Reading the interface of a minibinder for a UVR domain-containing protein

The target, a UVR domain-containing protein from Terriglobia, has this sequence (possibly one domain of the protein): METSFLAPPFALDELPDSPAVFVIHAGDAPPYLGRTARLRRRLKRLLDAPATPSRLLNLHQLATRVEYILTPSRLSSLLAFHQAARAHFPSEYIRLTRLRFPAYVKLLLANEFPRTQVTTRFSASQAIHYGPFRTRAAAERFEAQMLDLFQVRRCQEDLAPHPDHPGCIYGEMGRCLRPCQEIVSPAEYRSEVARLSQFIHSSGESLLTSVRAARDRSAGNLDFEDAQRHHARVQRIEQLLKLRDDLVTEAAHLRGVAVTPSALPGHVELRFFLDAVWLPPVLFRIAPESSGAMVPLDRRLREIAEPLAPPRISIRERAEHLALLARWFYSSWRDGEWLSFDSLETLPYRRLVRALARVAASSQPSRF

The starting design is a 78-residue minibinder: MDGMNPDLATSLRNLATIYAPSSLSEEEQREIIRADVADLAEDDPDITKADDGHTFTEEELWQLYKKFRDEYLAAKAQ

The binder's first helix lies along the target's strand residues Tyr32, Leu33 and Arg35, beside Phe81, Phe89 and Leu96. Its second helix meets the target's Leu56–Leu57 loop and a basic patch of Arg41, Arg42 and Arg45, while the third sits near Arg95. All structures and binding outcomes here are computational estimates, and none has been measured. Each candidate is built on, and compared with, the best design so far.

The first candidate is p.Arg13Ile, in helix 1. The binder's Arg13 lies against the target's Phe89, Glu92 and Leu96 and forms a salt bridge with Glu92. With this mutation, the binder is predicted to bind worse, so Arg13 stays. Ile keeps only the Leu96 contact, and helix 3 loses contacts too. A short side chain branched near the backbone probably cannot reach across this patch.

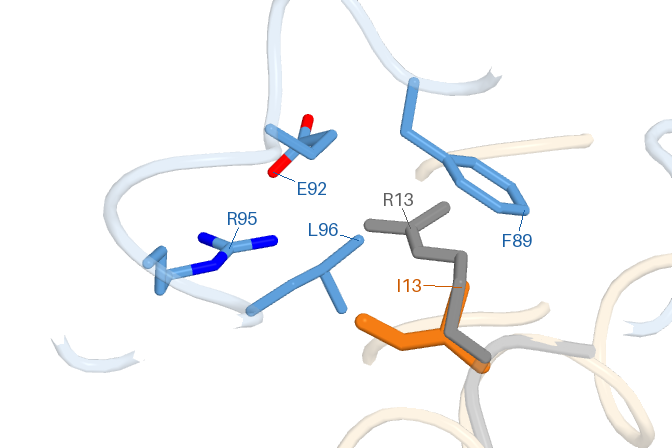
The binder's p.Arg13Ile beside target Phe89, Glu92 and Leu96, with the old side chain gray, the new one orange and target residues blue. Throughout, dashed lines are the polar contacts of just the one model drawn; the text goes by what most predictions agree on, which may be fewer bonds.

One turn earlier is p.Ala9Leu, where the binder's Ala9 only grazes the target's Leu96. The change increases predicted affinity and is carried forward. Leu9 rests against Leu96, although the binder's Phe68 no longer does. The larger hydrocarbon likely covers a greasy surface that a methyl group could hardly reach.

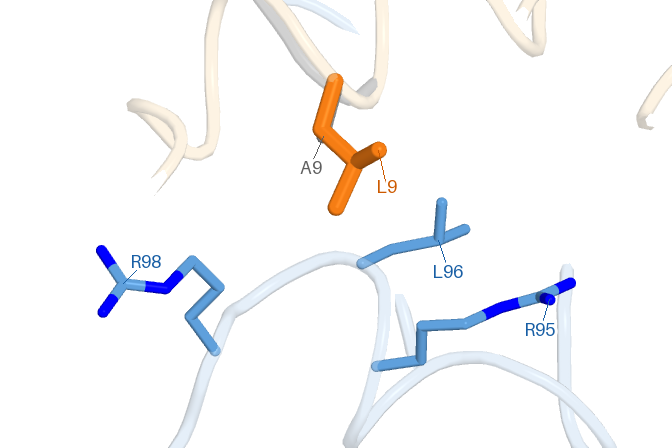
The binder's p.Ala9Leu near target Arg95, Leu96 and Arg98.

Next is p.Tyr19Phe, also in helix 1. The binder's Tyr19 makes only glancing contact with the target's Leu57, Asn58 and Leu59. Against the best design so far, the variant is modelled to bind tighter, and Phe19 joins Leu9. The ring now packs against Leu57 and Leu59, and the binder's Ile32 also meets Leu57. Dropping the polar hydroxyl presumably lets it settle among the leucines.

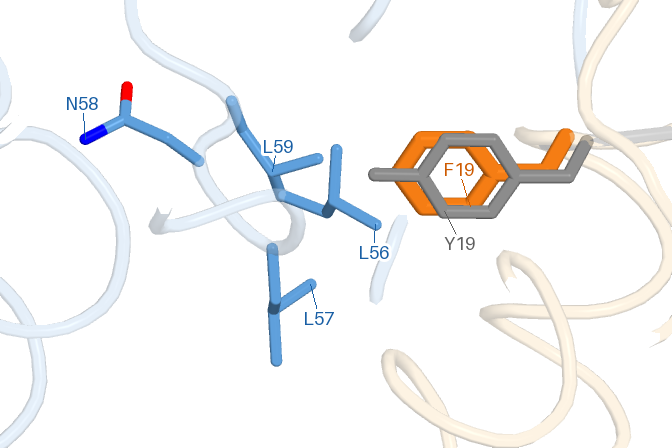
The binder's p.Tyr19Phe beside the target's Leu56 to Leu59.

The candidate p.Asp7Glu lengthens a helix 1 acid that lies against the target's Arg35 and pairs with its charge. The computed complex is much less stable, so Asp7 stays. Glu retains the salt bridge, but the binder's Thr10, Glu28 and Ile32 lose contacts with target Leu96, Leu56 and Leu57, respectively. The local contacts do not explain the drop; perhaps accommodating the extra carbon shifts the binder.

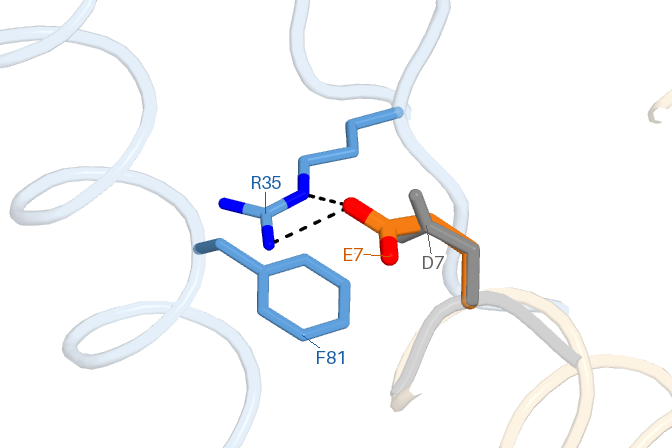
The binder's p.Asp7Glu with target Arg35 and Phe81.

At the same position, p.Asp7Met swaps the partner of target Arg35 for an uncharged side chain. When you put it in, predicted affinity falls sharply, and it is discarded. The model cannot place this binder reliably, so there are no new contacts to read. Taken with Glu, this suggests that both the charge and the short length of Asp matter.

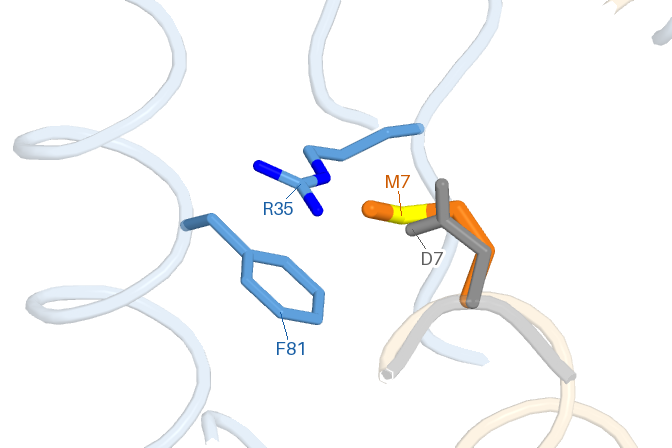
The binder's p.Asp7Met, overlaid on the earlier design's pose, near target Arg35 and Phe81.

In helix 2, p.Asp36Glu alters a residue that hydrogen-bonds to the target's Tyr32, pairs with Arg42 and touches Leu57. If it is made, the binder is expected to bind far worse, so Asp36 remains. Glu keeps both polar interactions and adds a salt bridge to Arg45, but leaves Leu57, while the binder's Phe19 leaves Leu59. The extra ion pair seemingly cannot make up for looser hydrophobic packing.

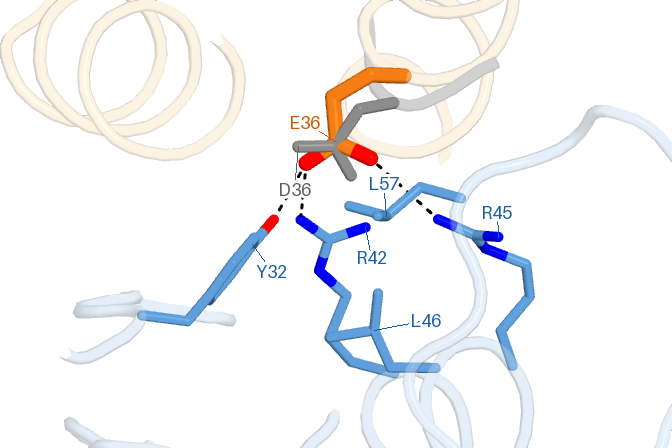
The binder's p.Asp36Glu among target Tyr32, Arg42, Arg45 and Leu57.

Back in helix 1, p.Ile18Arg replaces a side chain nestled against the target's Tyr32 and Leu59. It greatly decreases predicted affinity and is not kept. Arg18 gives up both partners and touches Leu57 instead, and the binder's Phe19 also loses Leu59. A long, charged residue is probably a poor match for this nonpolar spot.

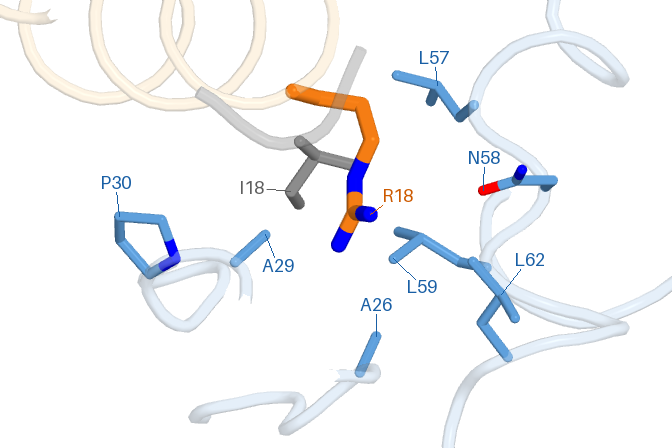
The binder's p.Ile18Arg near target Pro30, Leu57, Leu59 and Leu62.

With p.Arg13Leu we return to binder position 13, which in the best design so far contacts target Phe89 and Leu96 without a modelled salt bridge. The two designs are predicted to bind about the same, and Arg13 is retained. Leu touches Phe89, Glu92 and Leu96, though the binder's Met4, Pro6 and Thr10 each lose a contact. Compared with Ile, this suggests that reaching Phe89 matters more than carrying a charge.

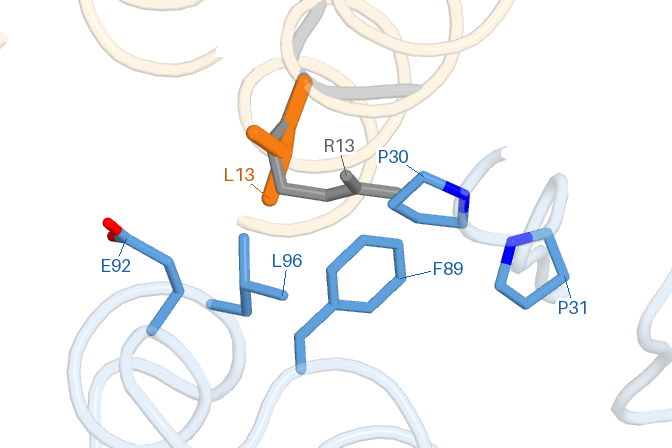
The binder's p.Arg13Leu with target Phe89, Glu92 and Leu96.

Next door is p.Asn14Tyr. The binder's Asn14 sits against the target's Tyr32 and hydrogen-bonds to the backbone of Leu33. Following this mutation, the modelled complex is far less stable, so it is dropped. The ring touches Pro30, Pro31, Tyr32 and Leu59, but the backbone bond from this position is gone, and the binder's Ile18 loses both Tyr32 and Leu59. The bulky ring appears to win its contacts by displacing a neighbor.

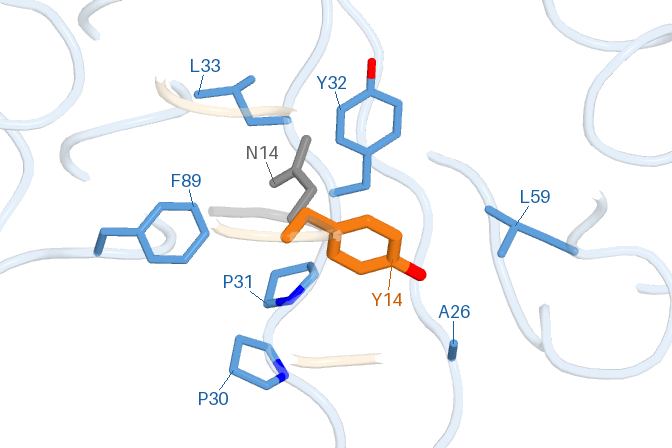
The binder's p.Asn14Tyr among target Pro30, Pro31, Tyr32, Leu33 and Leu59.

The candidate p.Asp43Glu is in helix 2, where the binder's Asp43 hydrogen-bonds to the target's Thr36 and the backbone of Ala37, touches Ala37 and pairs with Arg41. Predicted affinity roughly holds, and Asp43 stays. Glu preserves all of these and adds packing against Thr36, while the binder's Ile18 loses Leu59. There seems to be room here for either acid.

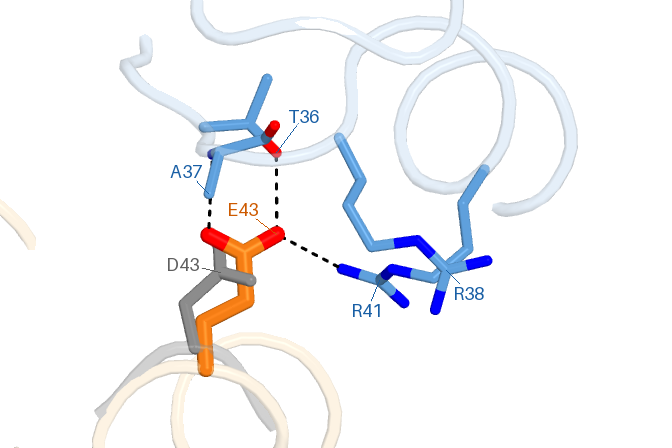
The binder's p.Asp43Glu beside target Thr36, Ala37 and Arg41.

Then p.Asp43Leu puts a hydrocarbon into that same network with target Thr36, Ala37 and Arg41. The binder is predicted to bind much worse, and the mutation is set aside. It docks differently, with Leu43 against the target's Arg35, Thr36, Ala37 and Phe368. Leu can form neither the hydrogen bonds nor the salt bridge, so the carboxylate probably helps fix the binder's orientation.

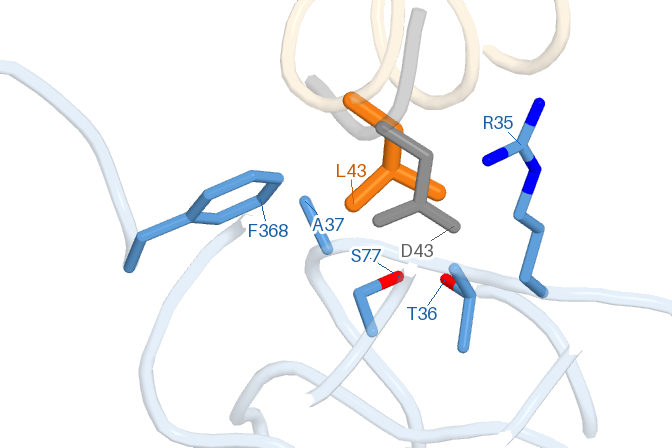
The binder's p.Asp43Leu, with the old binder overlaid on the new pose, near target Arg35, Thr36, Ala37 and Phe368.

The mutation p.Asn14Ser shrinks the binder residue that touches target Tyr32 and bonds to the Leu33 backbone. It raises computed affinity and is carried forward. Ser14 keeps both interactions and adds a hydrogen bond to the Pro31 backbone. The binder's Thr10 now touches Leu33 and trades packing on Leu96 for a bond to its backbone, and Ser11 meets Tyr32, though Ile18 and Phe19 each lose a leucine contact. A small polar residue may let the helix sit closer to the strand, which Tyr would hinder.

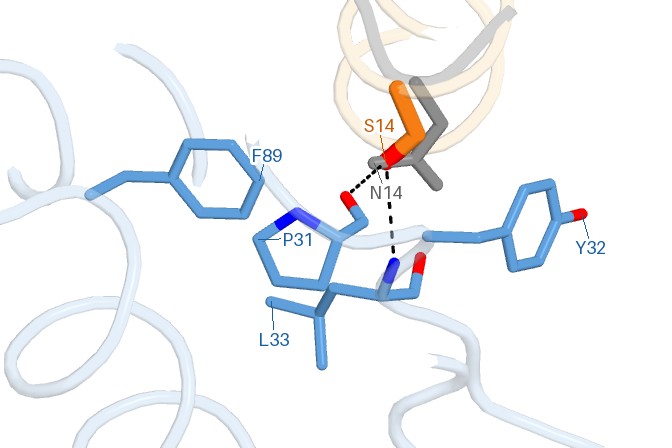
The binder's p.Asn14Ser with target Pro31, Tyr32 and Leu33.

In p.Ile18His, the binder's Ile18, now resting on target Tyr32 alone, gives way to a polar ring. Versus the best design so far, the variant is predicted to bind more weakly, so Ile18 stays. His touches Leu59 and Leu62 instead, and the backbone bonds from binder Ser14 to Pro31 and Thr10 to Leu96 disappear. Like Arg, it abandons Tyr32, suggesting that this contact helps seat the helix.

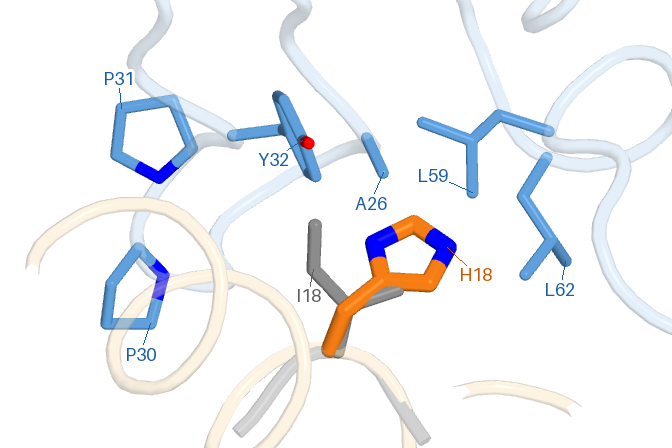
The binder's p.Ile18His near target Tyr32, Leu59 and Leu62.

The best design overall combines p.Ala9Leu, p.Asn14Ser and p.Tyr19Phe. Its interface is modelled with confidence, and it is predicted to bind far better than the start: MDGMNPDLLTSLRSLATIFAPSSLSEEEQREIIRADVADLAEDDPDITKADDGHTFTEEELWQLYKKFRDEYLAAKAQ

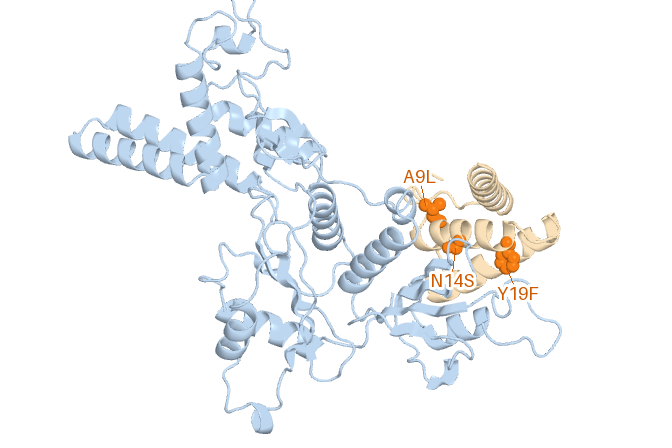
The whole final complex, with the target pale blue, the binder pale orange and side chains that differ from the start as orange spheres.

For this target, the predictions favor an interface carried by helix 1, with nonpolar side chains at binder positions 9, 18 and 19: Leu against target Leu96, Ile against Tyr32, and Phe by the loop holding Leu57 and Leu59. Position 13 needs the reach to cover Phe89, which Arg or Leu supplies, and position 14 suits a small hydrogen-bonding residue facing the Pro31 and Leu33 backbone. The favored acids are Asp7 opposite Arg35, Asp36 opposite Tyr32, and either Asp or Glu at 43 opposite Thr36 and Ala37. The models argue against lengthening the acids at 7 and 36, removing the charge at 7 or 43, Ile at 13, a bulky ring at 14, and polar or charged replacements at 18.